# Designing a minibinder against a bacterial heptose phosphate adenylyltransferase

A phenylalanine stands out on one helix of the target, with a tyrosine a turn away and a leucine- and histidine-bearing loop nearby. This surface belongs to D-glycero-beta-D-manno-heptose 1-phosphate adenylyltransferase from a Flavobacteriales bacterium, and a 79-residue minibinder was modelled against it. All structures and outcomes here were computed, and none was confirmed by experiment.

Target sequence: MKNNINFNKKIFSVDALASQVRRWREQNEKIIFTNGCFDILHNGHLEILASAANLGGKLIVALNSDSSVKKLKGKSRPINNESDRKKFLSYFNFIDSITSFNDKTPYNLIKKLKPDFIVKGGDYKKEEVIGYDILKEYGGDVIIFPFKNGFSTTNIINQSKNL

Starting binder: SIKYNYLAAQREAGMSAKEILEFAASLLEQAEDIDDFPEYYDKAIEIVDEFKESQKKGDSDEVDEKLLEKLLKLFKKAQ

In silico complex, binder last:
Amino acid sequence: MKNNINFNKKIFSVDALASQVRRWREQNEKIIFTNGCFDILHNGHLEILASAANLGGKLIVALNSDSSVKKLKGKSRPINNESDRKKFLSYFNFIDSITSFNDKTPYNLIKKLKPDFIVKGGDYKKEEVIGYDILKEYGGDVIIFPFKNGFSTTNIINQSKNL
Amino acid sequence: SIKYNYLAAQREAGMSAKEILEFAASLLEQAEDIDDFPEYYDKAIEIVDEFKESQKKGDSDEVDEKLLEKLLKLFKKAQ
Repeated sequence: MKNNINFNKKIFSVDALASQVRRWREQNEKIIFTNGCFDILHNGHLEILASAANLGGKLIVALNSDSSVKKLKGKSRPINNESDRKKFLSYFNFIDSITSFNDKTPYNLIKKLKPDFIVKGGDYKKEEVIGYDILKEYGGDVIIFPFKNGFSTTNIINQSKNL
Repeated sequence: SIKYNYLAAQREAGMSAKEILEFAASLLEQAEDIDDFPEYYDKAIEIVDEFKESQKKGDSDEVDEKLLEKLLKLFKKAQ
């Protein structure tokens, strides 16, 4: 039924991803990080992810685990479980790696990976983004992409804010 | 299938047929080399192409709903 080989190339445990990030840095790649639930996707999400990839470098998408989503959004969520969310995001050529985290926020994951950029969509102030203080210590930056074209902006904003 | 589940969830969340078809067009453009069932890919592209032509003509929301139903049925069978 499925060809599992292609999906596994992008899906990492946290420790395996830390090793991959070290290898990418040895190749002078920038590391771009974004996080979210990504339970229900729409083109607004894809626009933000593509904009992140266009910064140049390797794009990490970090998903809230199923337990993390339930803490943030209640027991009825996620609609799409962690395994399926990872596989679905693997379809997109502009995503280089996918991982997950159990905490309510990605703070400890960001501290471990030390990305060069954190990307968020919406009307955030960059100083309010989880991990801004970490990146500032080593000259990394937070980049905010405004939403375009009036797609389901509320869902994007809610996912971003709940991270 | 995963594609069916995602598009069905979009609909349940209240996304319009137009928004879902636009998303499906983006998905098919980005996923051309990662497909479990290559034979349904061409049929899905045909539906998206018909959607794009319908948008140029200014066809109604009812046309969008019919095209979405065709696409969902296709992805459901592809499991």

Each trial mutated the incumbent, the best design so far, and was compared with it. Mutated residues are always the binder's, and the residues they contact are the target's.

## Trial 1: Gln10→His + Ser26→Asn

Gln10 hydrogen-bonded to the backbone of target Leu41, and Ser26 to target Asn43. Predicted affinity was much lower after the change. Both bonds survived and His10 added packing on Ile40, although binder Ile2 traded target Phe88 for Asp84. These contacts hardly explain the drop.

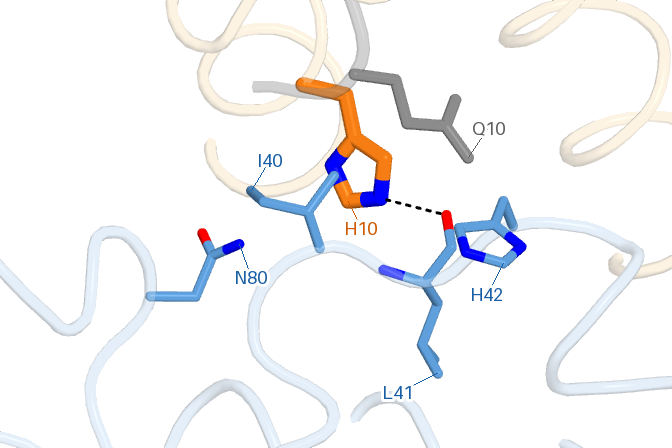
Gln10→His near target Ile40, Leu41 and His42, with the old side chain gray, the new one orange and target residues blue. Dashes in these pictures mark polar contacts in a single prediction; the description keeps to bonds found in a majority of the models.

## Trial 2: Phe23→Asn + Leu27→Phe

Phe23 lay against target Leu41, His42, Asn43, Leu46 and Phe88, while Leu27 touched Phe88 and Phe92. The pair gave far lower predicted affinity, with no reliable binding pose. Polar asparagine probably covered this greasy patch poorly, and the larger ring at 27 may have crowded it.

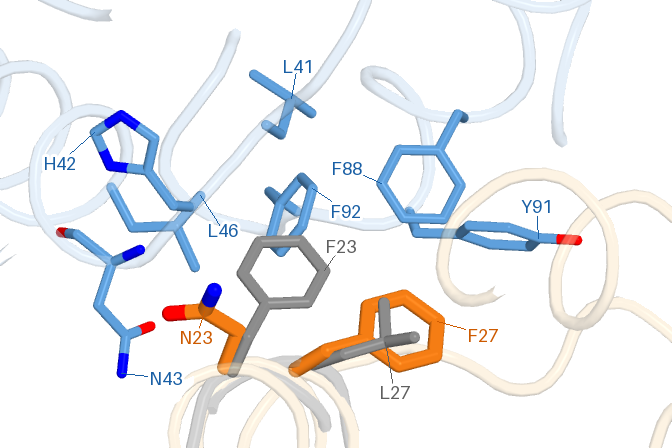
Phe23→Asn + Leu27→Phe, overlaid on the incumbent's pose, near target Leu41, Leu46, Phe88 and Phe92.

## Trial 3: Glu19→Lys + Phe37→Leu

Neither original residue touched the target consistently. Even so, predicted affinity fell sharply, and the binder could not be placed with confidence. Contacts offer no explanation, though the charge reversal or altered packing within the binder could have mattered.

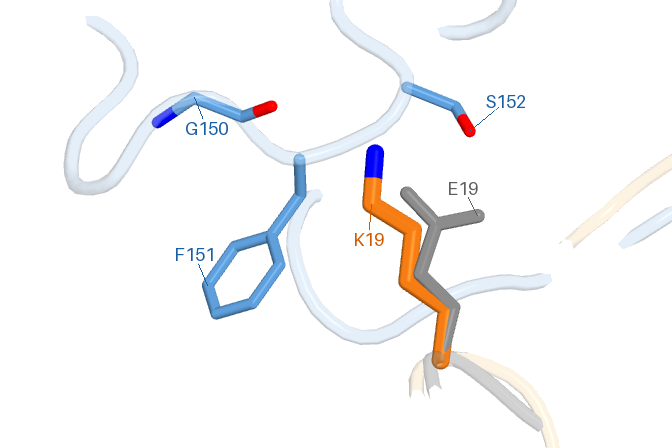
Glu19→Lys, overlaid on the incumbent's pose, near target Gly150, Phe151 and Ser152.

## Trial 4: Gln30→Leu + Ala31→Ile

Gln30 touched target Phe94 and hydrogen-bonded through its backbone to Asn93, and Ala31 rested on Tyr91. Predicted affinity was higher, and this variant became the incumbent. Leu30 reached Leu46, Phe92 and Phe94, and Ile31 covered Tyr91 and Phe92. Together they probably buried more nonpolar surface, although binder Phe23 lost touch with Phe88.

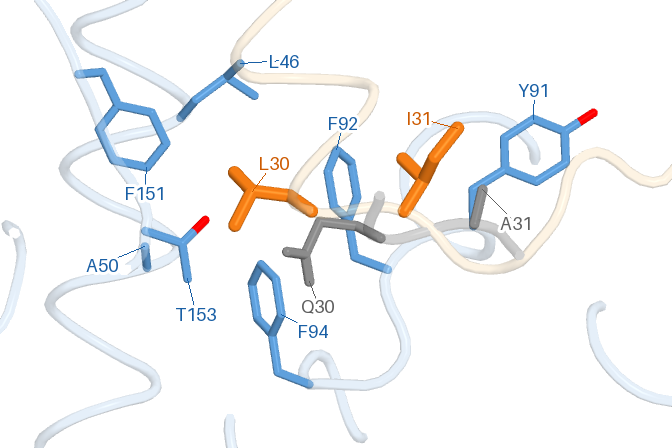
Gln30→Leu + Ala31→Ile beside target Leu46, Tyr91, Phe92 and Phe94.

## Trial 5: Tyr6→Ser + Glu22→Ser

Tyr6 hydrogen-bonded to the backbone of target Phe38 and contacted Leu41, Asn80, Arg85 and Phe88. The backbone of Glu22 bonded to Asn43. The two serines lowered predicted affinity. Ser22 still bonded to Asn43, but Ser6 reached only Phe88, which suggests it left a hydrophobic space underfilled.

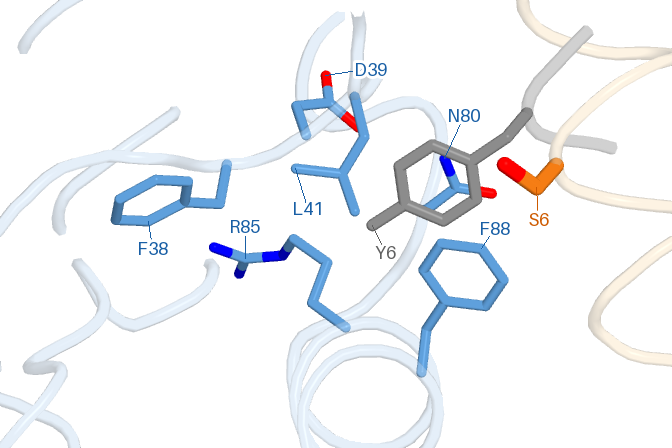
Tyr6→Ser among target Phe38, Leu41, Asn80, Arg85 and Phe88.

## Trial 6: Tyr6→Arg + Asp35→Glu

Tyr6 sat between target Leu41, Arg85 and Phe88, while Asp35 only grazed Met1 and Asn3. Much lower predicted affinity followed, and no dependable pose emerged. A positive charge next to Arg85 and nonpolar side chains was plausibly unfavorable.

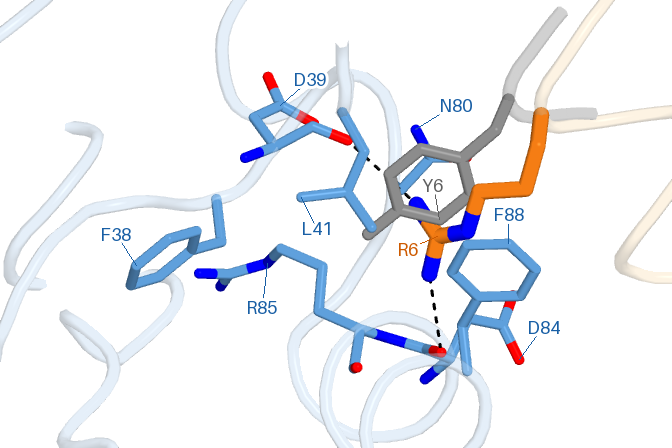
Tyr6→Arg near target Leu41, Asp84, Arg85 and Phe88.

## Trial 7: Phe23→Leu + Glu29→Pro

Phe23 contacted target Leu41, His42 and Leu46, whereas Glu29 had no lasting partner. Predicted affinity came out far lower. Leu23 kept the same neighbors, but binder Met15 lost target His42. The smaller side chain may have fitted less snugly, and proline may have distorted the binder's second helix.

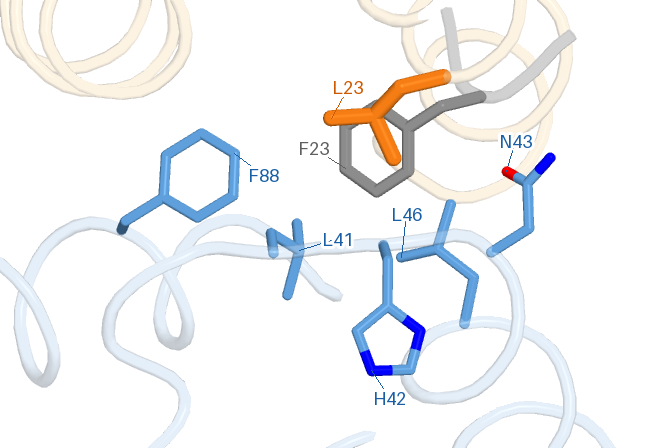
Phe23→Leu against target Leu41, His42 and Leu46.

## Trial 8: Lys3→Ala + Glu29→Ile

Lys3 leaned on target Tyr91, and Glu29 was free of steady contacts. Predicted affinity was essentially unchanged. The pose shifted, with Ala3 just brushing Phe88 and Ile29 brushing Leu163. Neither original charge appeared essential.

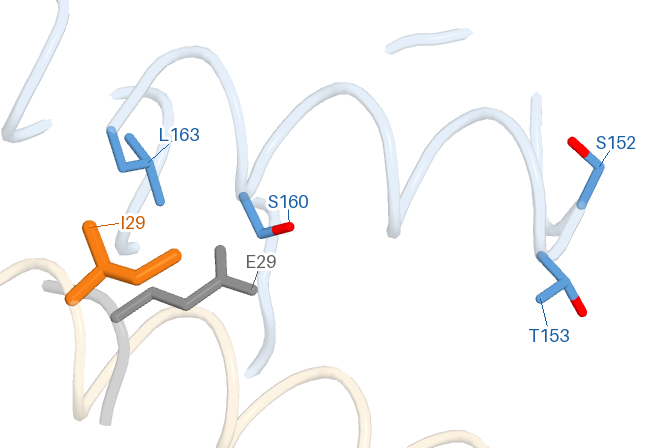
Glu29→Ile near target Ser160 and Leu163.

## Trial 9: Phe23→Tyr + Leu27→Glu

Phe23 and Leu27 together covered target Leu41, His42, Leu46, Phe88 and Phe92. Replacing them left predicted affinity much lower and the pose uncertain. Burying a hydroxyl and a carboxylate here would probably cost hydration with little in return, though their effects could not be separated.

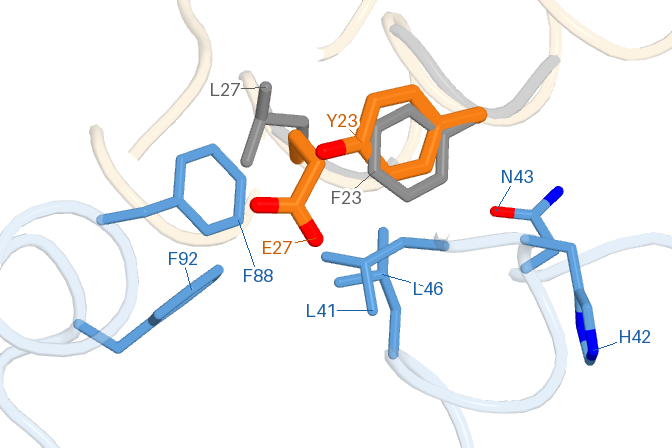
Phe23→Tyr + Leu27→Glu, overlaid on the incumbent's pose, near target Leu41, Leu46, Phe88 and Phe92.

## Trial 10: Phe23→Leu + Glu32→Gly

Phe23 met target Leu41, His42 and Leu46. Glu32 made a backbone-to-backbone hydrogen bond with Tyr91, and also bonded to and rested on Asn93. Predicted affinity dropped steeply. Gly32 held no contacts, and Leu23 kept its partners while binder Met15 again lost His42. A second large loss with Leu23 cast suspicion on it, though glycine may also have loosened the loop.

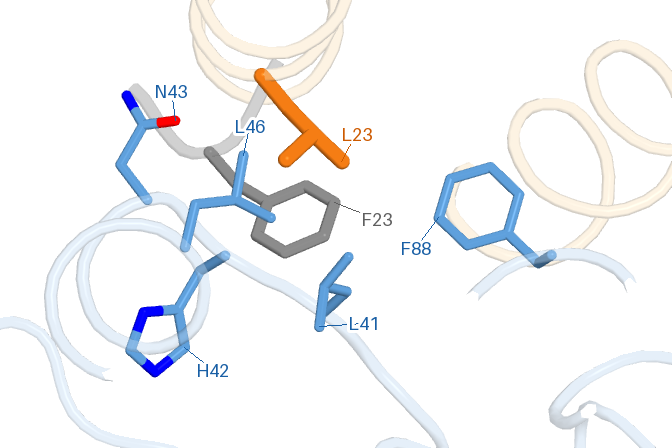
Phe23→Leu beside target Leu41, His42, Asn43 and Leu46.

## Trial 11: Tyr6→Phe + Asp35→Glu

Tyr6 offered its ring to target Leu41 and Phe88 and a hydrogen bond to the Phe38 backbone, while Asp35 skimmed Met1 and Asn3. The variant matched the incumbent closely in predicted affinity. Phe6 lost the bond, kept the packing and added Asp84, and Glu35 made no steady contact. The hydroxyl seemed dispensable, and Arg6 became the likelier cause in trial 6.

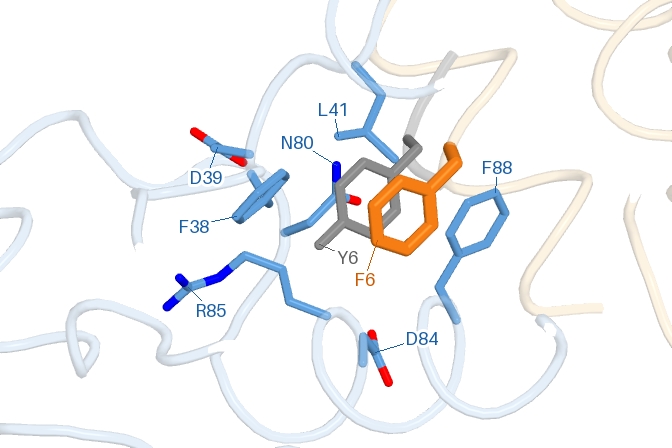
Tyr6→Phe among target Phe38, Leu41, Asp84 and Phe88.

## Trial 12: Ala13→Thr + Asp35→Glu

Ala13 rested on target Ile40, and Asp35 lightly touched Met1 and Asn3. Here predicted affinity was far lower. Thr13 still met Ile40, but binder Ala9 lost target Ile79 and binder Leu30 traded Leu46 for Ile156. Since Glu35 had been tolerated in trial 11, the likelier cause was threonine, whose branched side chain suits helices and tight spaces less well.

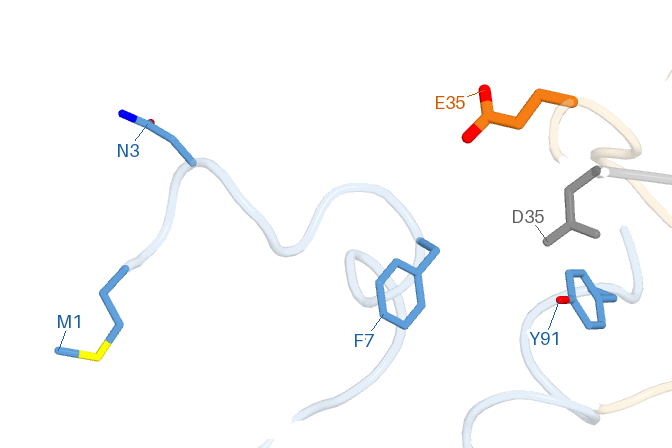
Asp35→Glu near target Met1, Asn3, Phe7 and Tyr91.

## Trial 13: Gln10→Val + Phe23→Leu

Gln10 bonded to the backbone of target Leu41, and Phe23 lay on Leu41, His42 and Leu46. The result was much lower predicted affinity, without a trustworthy pose. Valine's side chain cannot hydrogen-bond, so both holds on this target loop may have suffered at once.

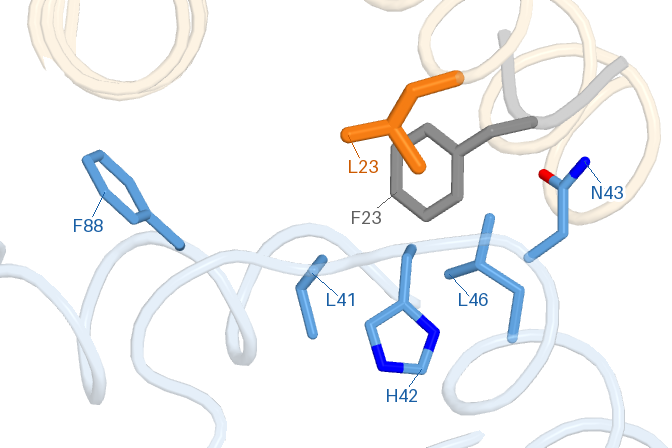
Phe23→Leu near target Leu41, His42, Leu46 and Phe88.

## Trial 14: Ile2→Val + Ser26→Asn

Ile2 contacted target Lys87 and Phe88, and Ser26 bonded to Asn43. Predicted affinity rose, making this the new incumbent. Val2 added Asp84, Asn26 kept the bond, and binder Phe23 picked up Asn43. The pair may have seated the helices better. Asn26's presence here also pointed toward His10 as the liability in trial 1.

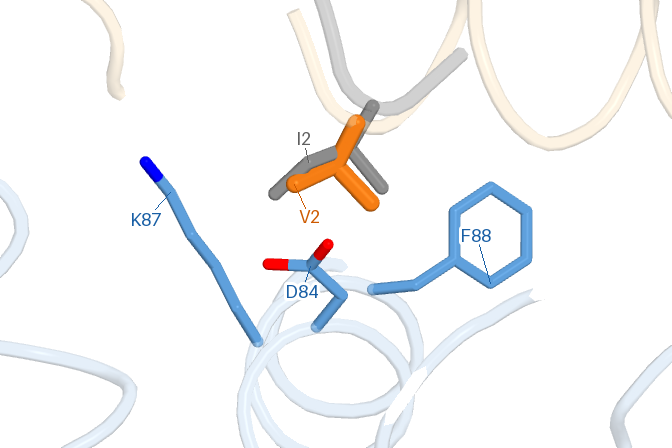
Ile2→Val against target Asp84, Lys87 and Phe88.

## Trial 15: Glu32→Ala + Asp35→Glu

In this incumbent, Glu32 touched target Asn93 and shared a backbone hydrogen bond with Tyr91, to which Asp35 also bonded. Predicted affinity held about level. Ala32 only grazed Asn93 and Glu35 lost its contact. New contacts, from binder Lys3 to target Tyr91 and binder Ile34 to target Ile5, may have compensated.

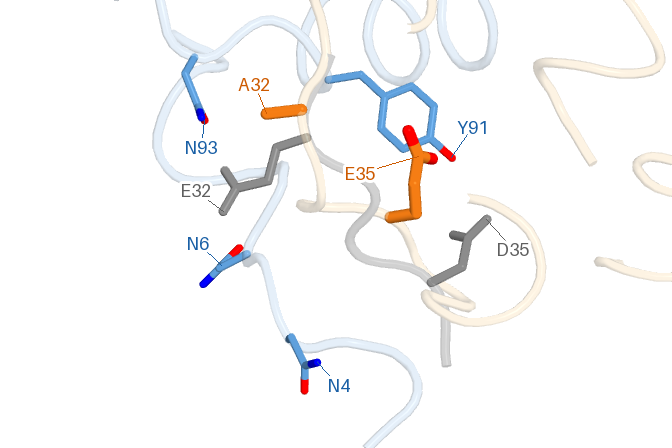
Glu32→Ala + Asp35→Glu near target Tyr91 and Asn93.

## Trial 16: Lys3→Leu + Tyr6→Ile

Lys3 touched target Tyr91, and Tyr6 bonded to the Phe38 backbone amid Leu41, Asn80, Arg85 and Phe88. With higher predicted affinity, this variant replaced the incumbent. Leu3 bridged Phe88 and Tyr91, Ile6 contacted Leu41 and Phe88, and binder Asn5 gained a hydrogen bond to Asp84. Nonpolar cover around Phe88 probably outweighed the tyrosine's lost contacts.

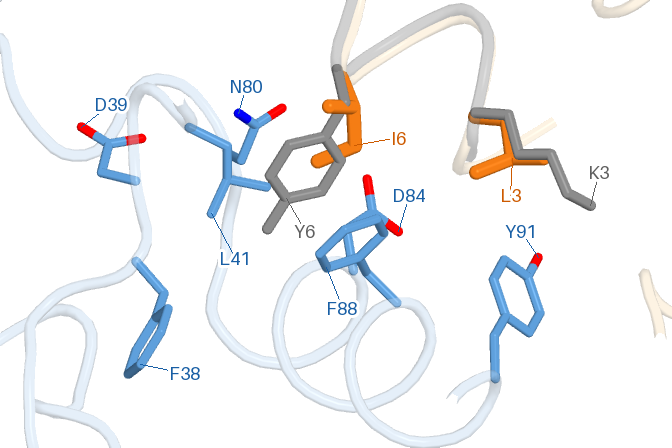
Lys3→Leu + Tyr6→Ile around target Leu41, Phe88 and Tyr91.

## Trial 17: Gln10→His + Asp33→Gln

Gln10 held the backbone of target Leu41, while Asp33 had no regular partner. Predicted affinity was lower. His10 kept the bond and touched His42, and Gln33 stayed free. However, the pose shifted, separating binder Val2, Leu3 and Asn5 from target Lys87, Tyr91 and Asp84, respectively. The rigid ring may have displaced the first helix.

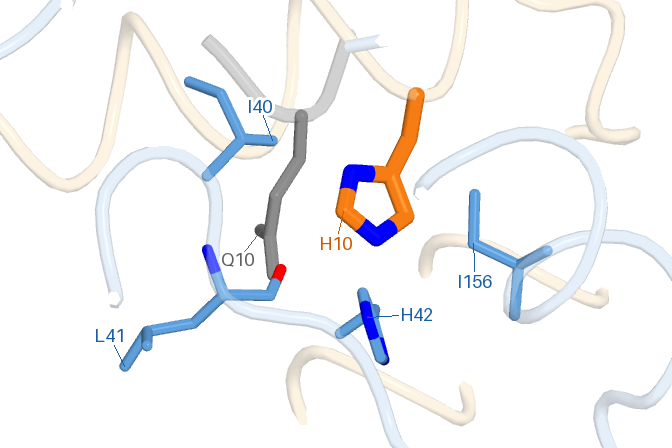
Gln10→His near target Ile40, Leu41, His42 and Ile156.

## Trial 18: Glu19→Tyr + Ile31→His

Glu19 lacked a stable contact, and Ile31 covered target Tyr91 and Phe92. The mutations led to lower predicted affinity. In a shifted pose, Tyr19 touched His42 and bonded to the Asn43 backbone, but His31 made no steady contact. The lost nonpolar packing probably outweighed those gains.

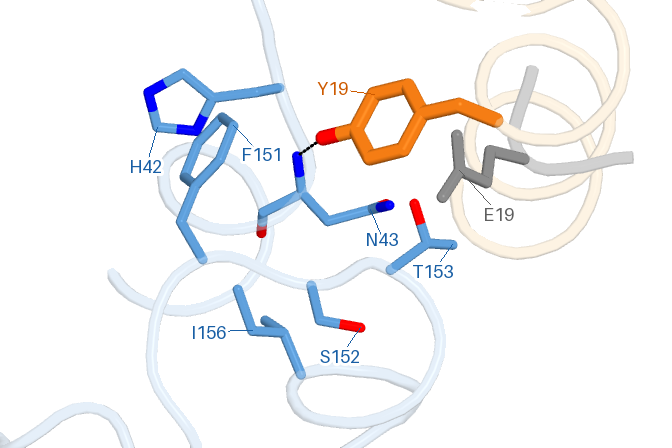
Glu19→Tyr near target His42, Asn43 and Phe151.

## The overall best design

The trial 16 design was best, with a confidently modelled interface and far higher predicted affinity than the start. It carried Ile2→Val + Lys3→Leu + Tyr6→Ile + Ser26→Asn + Gln30→Leu + Ala31→Ile.

Final binder: SVLYNILAAQREAGMSAKEILEFAANLLELIEDIDDFPEYYDKAIEIVDEFKESQKKGDSDEVDEKLLEKLLKLFKKAQ

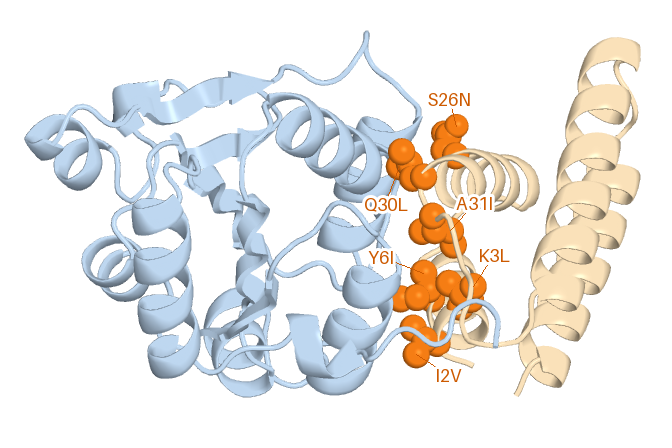
The final complex, with the target pale blue, the binder pale orange and side chains that differ from the start as orange spheres.

## What this target wants

The predictions favored continuous nonpolar cover over target Leu41, Leu46, Phe88, Tyr91, Phe92 and Phe94. The binder supplied it with Val2, Leu3 and Ile6 on its first helix, Phe23, Leu27 and Leu30 on its second, and Ile31 just beyond. Position 6 accepted aromatic or branched hydrophobic side chains, while every variant lacking Phe23 fared far worse.

At the rim, the models favored a small alanine at 13 against target Ile40, glutamine at 10 for the Leu41 backbone, and a hydrogen-bonding side chain at 26 for Asn43. They argued against small polar or charged residues in the hydrophobic patch, histidine at 10 or 31, and probably proline or glycine at 29 and 32, respectively. Because mutations came in pairs, each single-position preference remains an inference.